Engineer: The target is a DUF4440 domain-containing protein.

Target sequence: MLRFTLITLALVLPTTAWSQEVDAKKLAQTILDQGSAMYDTKNAAAMAATYTDDAKIFWYSKKDSGEVELGTKSGRAEIEGIYRDLFKDPNEKTTSKNSVEYARFIAPDLMIVQGIFQPNVANPGKFPFVQLRIKEGDKWLMKTLQFFVVSQD

Starting nanobody, numbered sequentially along the chain: QVQLVESGGGSVQAGGSLRLSCVASGDTFIIGVMGWFRQAPGKEREGVAALDTLDGATYYADSVKGRFTVSLDNAKNTVYLQMNSLKPEDTALYYCAARLRGGGLTLRPESYAYWGQGTQVTVSA

Computed backbone of the complex, before any changes:
Amino acid sequence: MLRFTLITLALVLPTTAWSQEVDAKKLAQTILDQGSAMYDTKNAAAMAATYTDDAKIFWYSKKDSGEVELGTKSGRAEIEGIYRDLFKDPNEKTTSKNSVEYARFIAPDLMIVQGIFQPNVANPGKFPFVQLRIKEGDKWLMKTLQFFVVSQD
Amino acid sequence: QVQLVESGGGSVQAGGSLRLSCVASGDTFIIGVMGWFRQAPGKEREGVAALDTLDGATYYADSVKGRFTVSLDNAKNTVYLQMNSLKPEDTALYYCAARLRGGGLTLRPESYAYWGQGTQVTVSA
């Protein structure tokens, strides 16, 4: 293995990894801004359509004992049901916010996103999340959503 | 789906105390807010108290502030309403209700997706 090849690879790898993270983070923030705008319309079917047909939501809740409990919902139909129940009050008008902290392309059509969701910016509730997004056609859909129910300082 | 079962209702003289319990079962991981509501005969259902299951924050109707305390036993999926210094006007059917994660503290009944059957509280003069 030649010294020239090793030097070239080292200089490119750090820059390429940093550039890919910045590009993924910008894309993710754009997608998630659109997601929070849609959340604010209180349209359960529209929200469910941002998920893949076989998507899963995971809730991780930390108990007083220190134990982390896991709850799940699977499939677009069950996920739509959650949003219907969440959006039950037709007169509640709120503004949500997504803040992307980290994103990375795992493959050209597969992206990990980490961030914070505020369902209502007027309220203190903030929820860390991790999403796996997969590209289907020209859309980036949620394949999995991991939602963390933990107190934020 | 979530089921809510209230208990602890009864009859008490004015100035007395009662503690209501609400046990949640089923998909309790989707519950973000627990609320207590009441409905007196001939009146609309009104919010009494609410608790955020994430941080334990509470909100009370002005009519019960200082007399009622809502609390959560997270291990038992049970929310309590401690009612002190009871008055005849507290007589009502008391309901437990649950709002999904993503919603904030509110006393609006329209925001709550799951409801218990109610437990009667009667306060005699």

Analyst: All structures and binding effects here are computed, not measured.

Engineer: If G102F were the only change to the starting design, would binding remain the same?

Analyst: No, it is predicted to increase. The CDR3 glycine only grazes target Y39, L86 and P119, whereas phenylalanine settles against L86, F117, P119, F127 and F147. The ring likely fills a hydrophobic hollow that glycine leaves empty. G102F is carried forward.

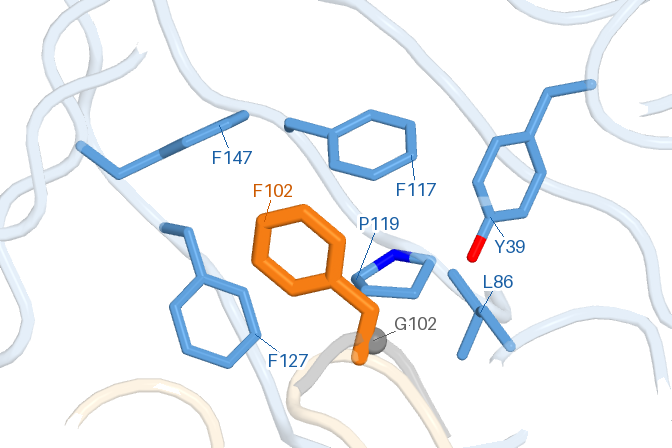
G102F beside target Y39, L86, F117, P119, F127 and F147, with the old residue gray, the new one orange and the target's residues blue. These views use one predicted model apiece and draw its polar contacts as dashes; the text counts only contacts that most of the models share.

Engineer: How do F29Y, R99H and F102Y look for binding?

Analyst: Very poor: predicted binding drops sharply, so they are discarded. No reliable pose emerges. Histidine may forfeit R99's salt bridge to target E92, and the tyrosines add hydroxyls to rings used for packing, but the effects cannot be separated.

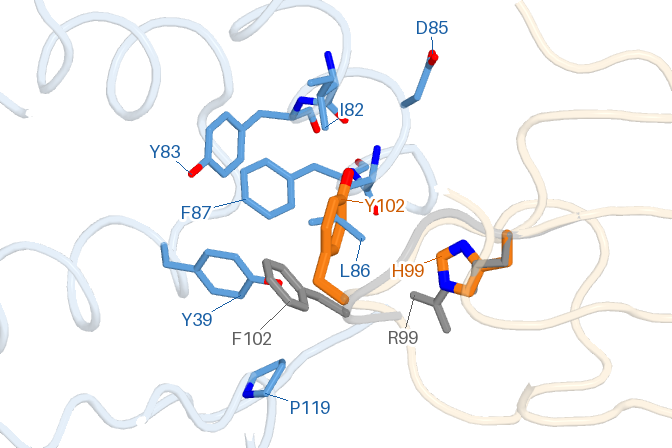
F102Y and R99H laid onto the earlier pose, near target Y39, D85, L86 and P119.

Engineer: How would binding shift if the binder took on I30M, D52N and E110A?

Analyst: It is expected to strengthen. In CDR1, methionine keeps isoleucine's contact with target W59 and also reaches K73 and I82. In CDR3, alanine still rests against target D89 but removes a neighboring negative charge, plausibly easing repulsion. Binder position 52 has no steady contact either way. All three are kept and share the credit.

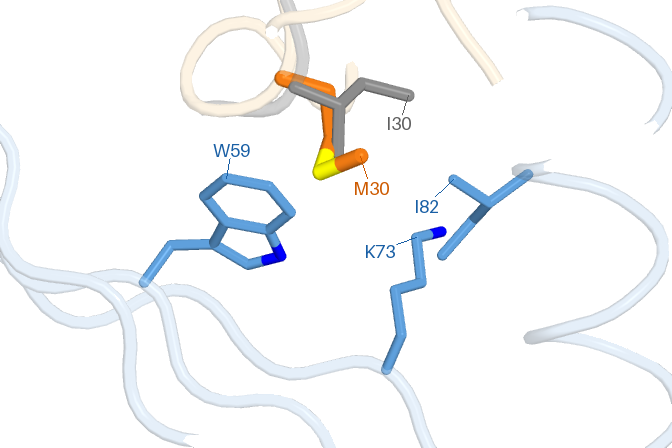
I30M with target W59, K73 and I82.

Engineer: If D55G were the only difference from the best design so far, would binding remain the same?

Analyst: Yes, roughly, in the prediction. The CDR2 aspartate merely brushes target P124, and glycine brushes S151, so little seems at stake. Binder L105 gains contacts with target A122 and N123 without clear benefit. D55 stays.

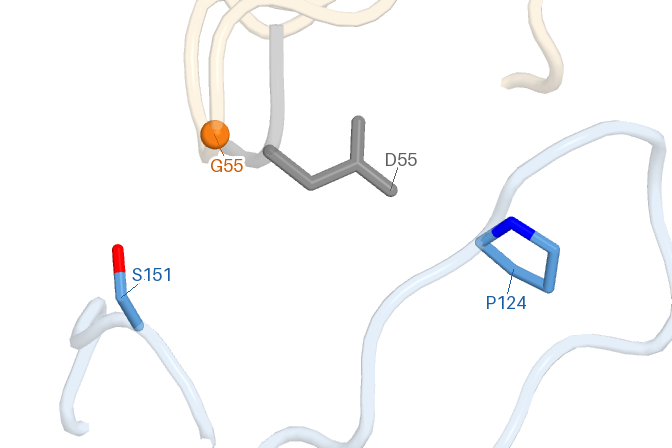
D55G with target P124 and S151.

Engineer: How does a step with R101L, S111F and Y112H look?

Analyst: Computed binding deteriorates badly, and none is kept. L101 preserves arginine's contacts with target W59 and V149, and H112 gives up only a faint touch on K88. F111 lies against target D89 and E92 but loses serine's hydrogen bond to D89, while binder R108 loses its salt bridge there. Disrupting these polar CDR3 contacts is a plausible cause.

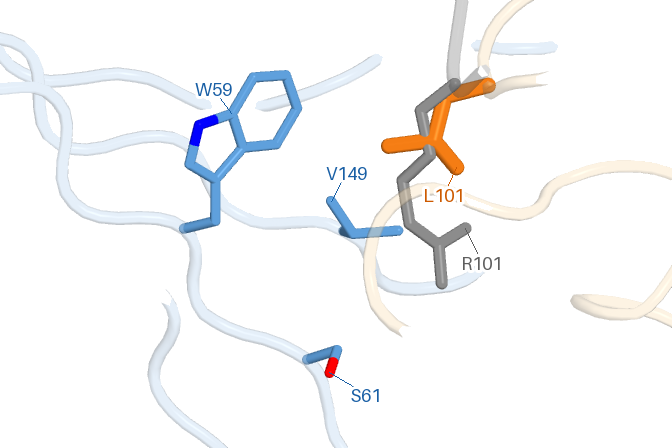
R101L with target W59, S61 and V149.

Engineer: Which way would binding move with D55I?

Analyst: It is predicted to weaken, so D55 remains. Aspartate skims target P124, and isoleucine skims P124 and Q152, which explains little. Since glycine is tolerated, the cost may come from adding a branched hydrophobic group more than from losing the charge.

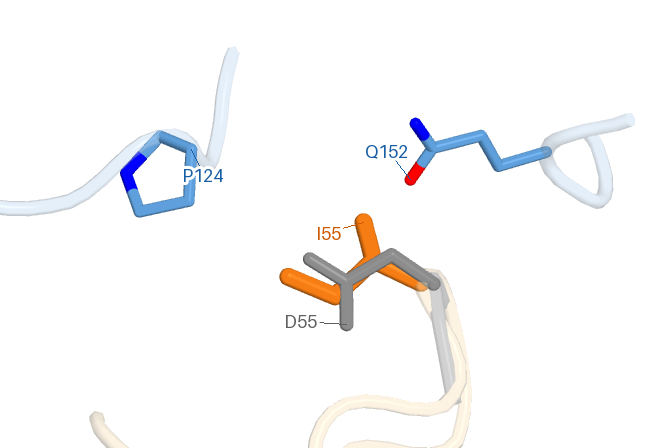
D55I with target P124 and Q152.

Engineer: Would binding hold steady with L54V, L100I and S111F?

Analyst: No, modelled binding falls steeply, and the set is dropped. The shorter V54 keeps target F127 and gains a backbone hydrogen bond to Q152, but loses V149 and V150. I100 trades target I82 for L86. F111 again removes the hydrogen bond to target D89, making it a suspect, though it is not isolated.

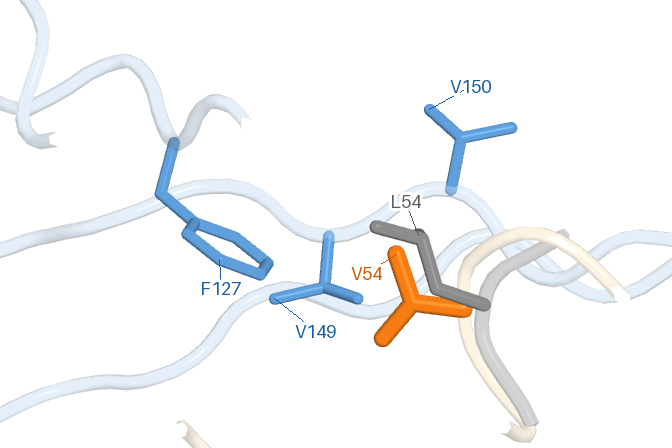
L54V with target F127, V149 and V150.

Engineer: What is the outlook for F29E, R99M and Y114F?

Analyst: Predicted binding is far weaker, with no dependable pose, so none stays. Glutamate replaces a ring lying on target W59, methionine cannot form the salt bridge to E92, and phenylalanine lacks tyrosine's hydroxyl for hydrogen bonding to D85. Any of these could matter.

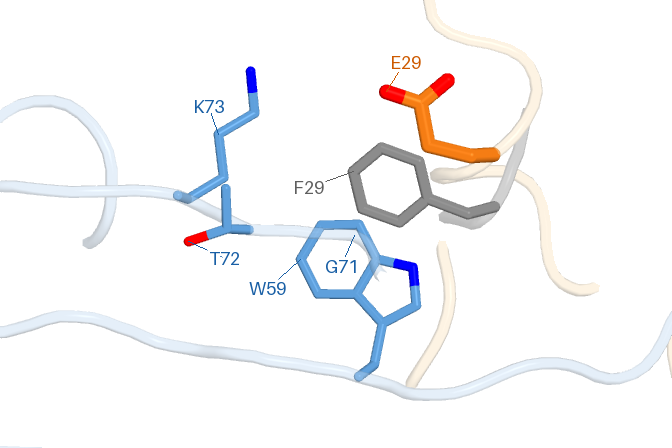
F29E with target W59, G71, T72 and K73.

Engineer: How would binding respond to F102E?

Analyst: It is expected to weaken greatly. Phenylalanine contacts target W59, L86, F117, P119, F127 and F147, while glutamate retains only L86. This single mutation suggests that the hollow needs nonpolar bulk and accommodates a carboxylate poorly. F102 stays.

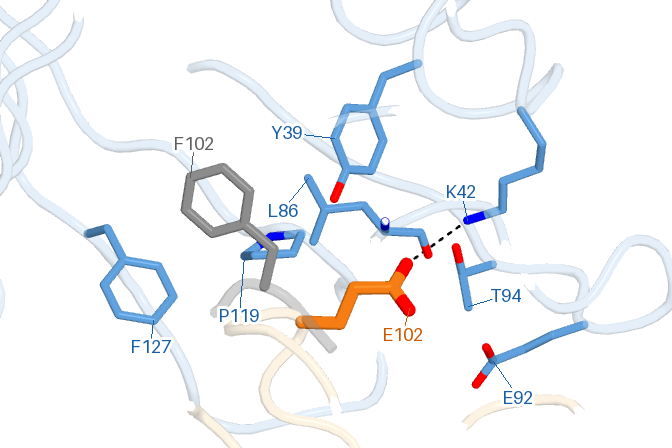
F102E with target Y39, L86, P119 and F127.

Engineer: If D55G, R101Y and L105I were the only differences, would binding remain the same?

Analyst: Yes, computed binding is about level. Y101 keeps target V149 and exchanges W59 for F127. Binder position 55 stays peripheral, and 105 has no steady contact before or after. Binder N52 gains a hydrogen bond to the backbone of target N123, while binder L100 loses target D85, so gains and losses may cancel. None is adopted.

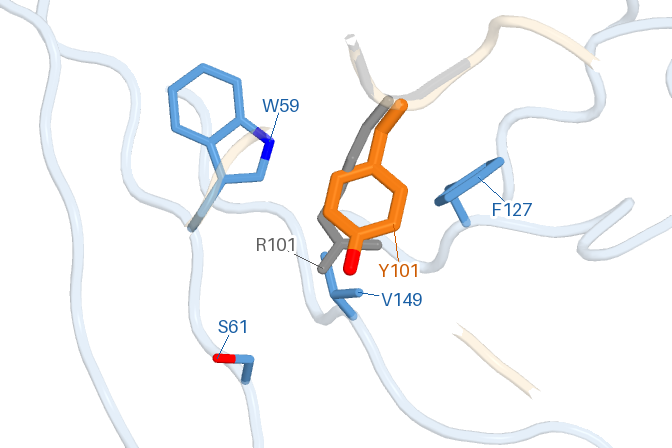
R101Y with target W59, S61, F127 and V149.

Engineer: How do F29M, G103K and Y114A look for binding?

Analyst: Much worse in the prediction, and they are set aside. The pose is too uncertain to read. They remove the ring against target W59 and the hydrogen bond to D85, and put a long, charged side chain where glycine grazes target L86. Each could contribute.

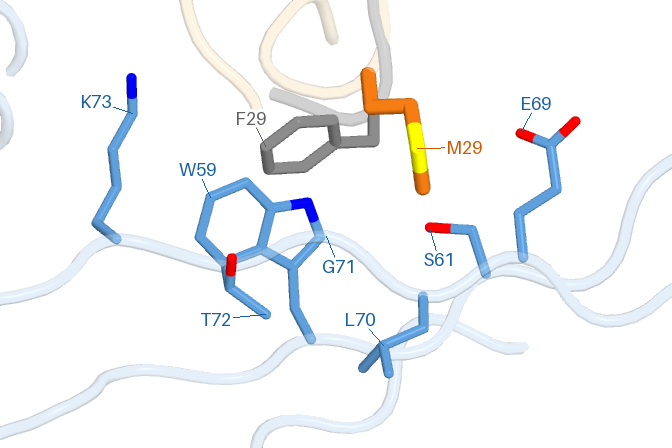
F29M with target W59, E69, G71 and K73.

Engineer: How would binding shift with F29L, G103M and A113G?

Analyst: It is predicted to weaken severely, so these go too. L29 keeps target W59, adding a backbone hydrogen bond, and swaps G71 for E69. M103 presses on target L86, and G113 loses alanine's contact with D85. Binder L100 and F102 also lose target I82 and F117, respectively, hinting that CDR3 sits less snugly.

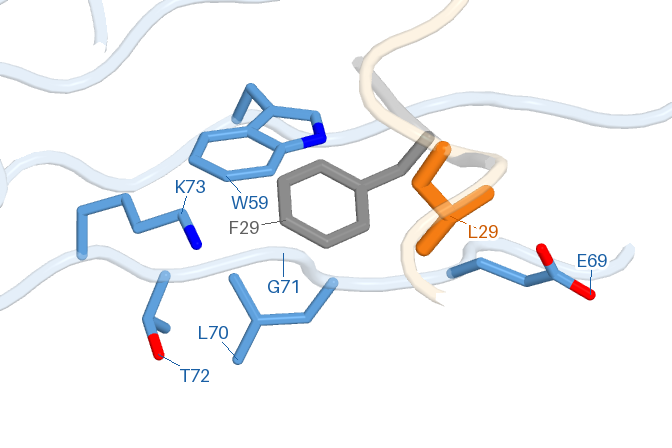
F29L with target W59, E69 and G71.

Engineer: Would R108Y alone leave binding unchanged?

Analyst: No, modelled binding decreases. Tyrosine touches target D89 but cannot replace arginine's salt bridge, and binder S111 loses its hydrogen bond to the same aspartate. That acidic spot appears to prefer a positive partner, and R108 is retained.

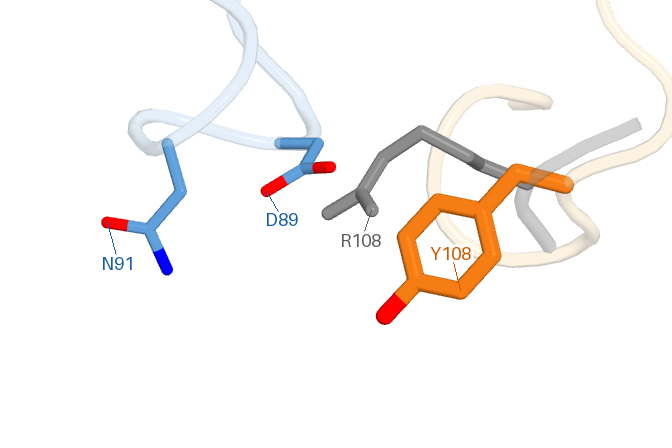
R108Y with target D89 and N91.

Engineer: How does a step with G56R, L100P and R101Y look?

Analyst: Promising: predicted binding improves, and all three are carried forward. Y101 leaves target W59 for the aromatic F127 and F147, keeping V149. P100 keeps target D85 and trades I82 for L86, perhaps stiffening CDR3. R56 lightly touches target V150, S151 and D153, where glycine had no steady contact. The pose also shifts, bringing binder T28 into a hydrogen bond with target W59 and binder F29 against target I57 and K73. No single mutation can claim the gain.

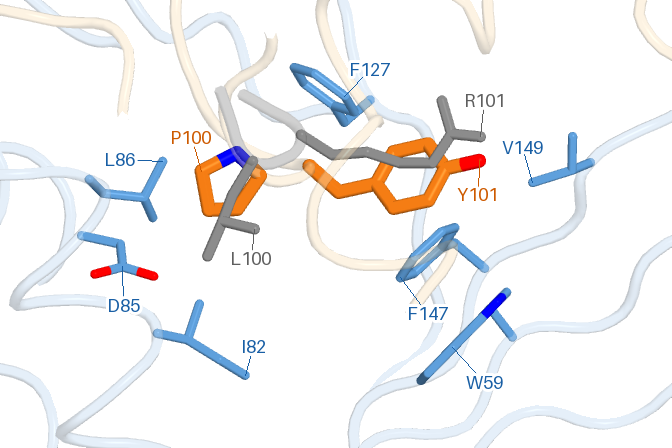
R101Y and L100P with target W59, I82, D85, L86, F127, F147 and V149.

Engineer: What would happen to binding with F29I, P100F and G103Y?

Analyst: It is expected to fall far below that of the best design so far, which stands. I29 keeps target W59 but leaves I57, K73, I82 and F147 for S61 and E69 through G71. F100 keeps proline's partners, and Y103 leans on target L86 and E92. The pose moves, and binder T28 and N52 lose hydrogen bonds. Extra CDR3 bulk or the missing CDR1 ring could be responsible.

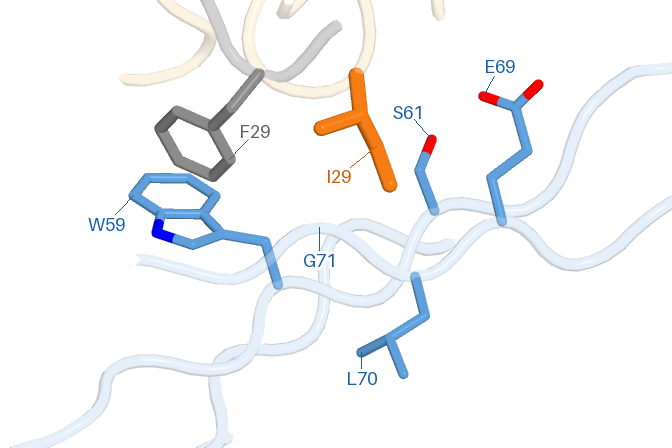
F29I, with the old binder laid onto the new pose, near target W59, S61, E69, L70 and G71.

Engineer: If L105G were the only difference, would binding remain the same?

Analyst: No, it is predicted to decrease. In the current pose, this CDR3 leucine rests on target P124 and makes a backbone hydrogen bond to N123. Glycine holds neither, and the binder shifts, its F29 losing target I57 and I82. L105 may brace the pose, and it stays.

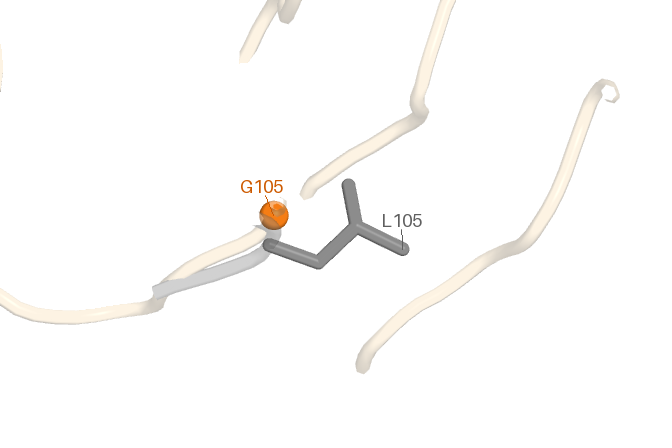
L105G, with the old binder laid onto the new pose and no target residue near enough to draw.

Engineer: How does L54F look for binding?

Analyst: Poor: computed binding declines, so L54 remains. Phenylalanine keeps target F127 and F147 and adds P128, F148 and V149. However, binder N52 loses its hold on target G125 and K126, and binder T106 loses target E92. The larger ring may gain its contacts by displacing its CDR2 neighbor.

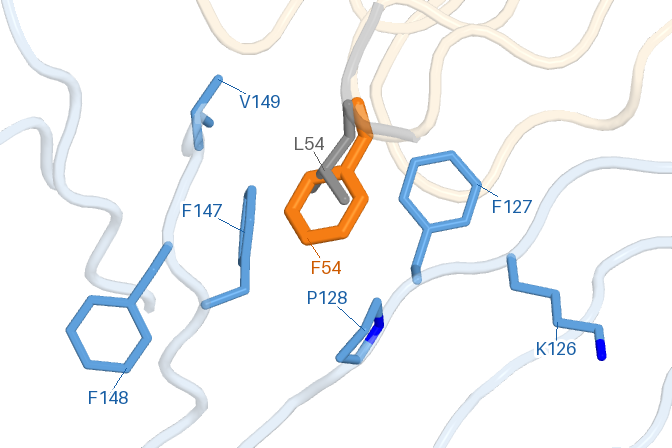
L54F with target K126, F127, P128, F147, F148 and V149.

Engineer: How would binding shift if the binder took on Y59I?

Analyst: It is not expected to shift appreciably. In CDR2, isoleucine sits against target P124, which tyrosine only brushes. That may be offset by binder M30, N52 and T106 losing contacts with target I82, K126 and E92, respectively. Y59 stays.

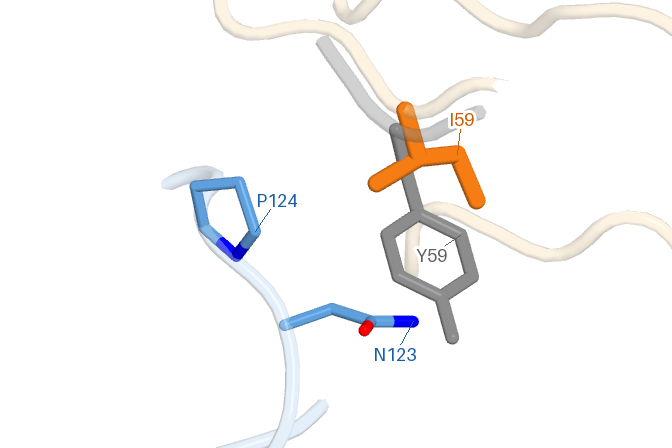
Y59I with target N123 and P124.

Engineer: Which design is best overall?

Analyst: The one carrying I30M, D52N, G56R, L100P, R101Y, G102F and E110A. It has a confidently modelled interface and is predicted to bind far better than the start.

Its sequence: QVQLVESGGGSVQAGGSLRLSCVASGDTFMIGVMGWFRQAPGKEREGVAALNTLDRATYYADSVKGRFTVSLDNAKNTVYLQMNSLKPEDTALYYCAARPYFGGLTLRPASYAYWGQGTQVTVSA

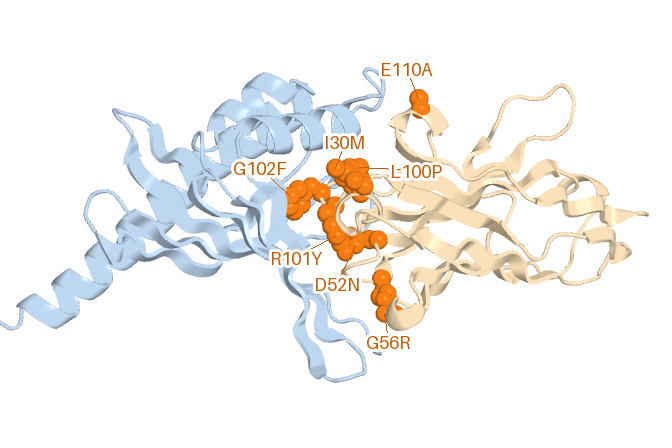
The whole final complex, with the target pale blue, the binder pale orange and side chains that differ from the start as orange spheres.

Engineer: What does this target want from a binder?

Analyst: The predictions favor a hydrophobic center with polar partners alongside. The clearest preference is phenylalanine at binder position 102, against target F117, F127, L145 and F147. Binder Y101 and L54 share that aromatic surface, P100 covers target D85 and L86, and L105 rests on target P124. In CDR1, F29 meets target I57 and W59, and M30 meets I82, though the evidence for positions 29, 30, 100 and 101 comes only from combined mutations.

Along the target's acidic stretch, they favor positive charges and hydrogen bond donors: binder R108 and S111 for target D89, R99 for target E92, and Y114 for target D85. Of these, only R108 is supported by a single mutation.

They disfavor a negative charge at binder position 102, and possibly at 110, along with phenylalanine at 54, isoleucine at 55, glycine at 105 and tyrosine at 108. Every combination that replaces F29 or enlarges G103 or S111 also fares badly, so the predictions favor leaving those as they are.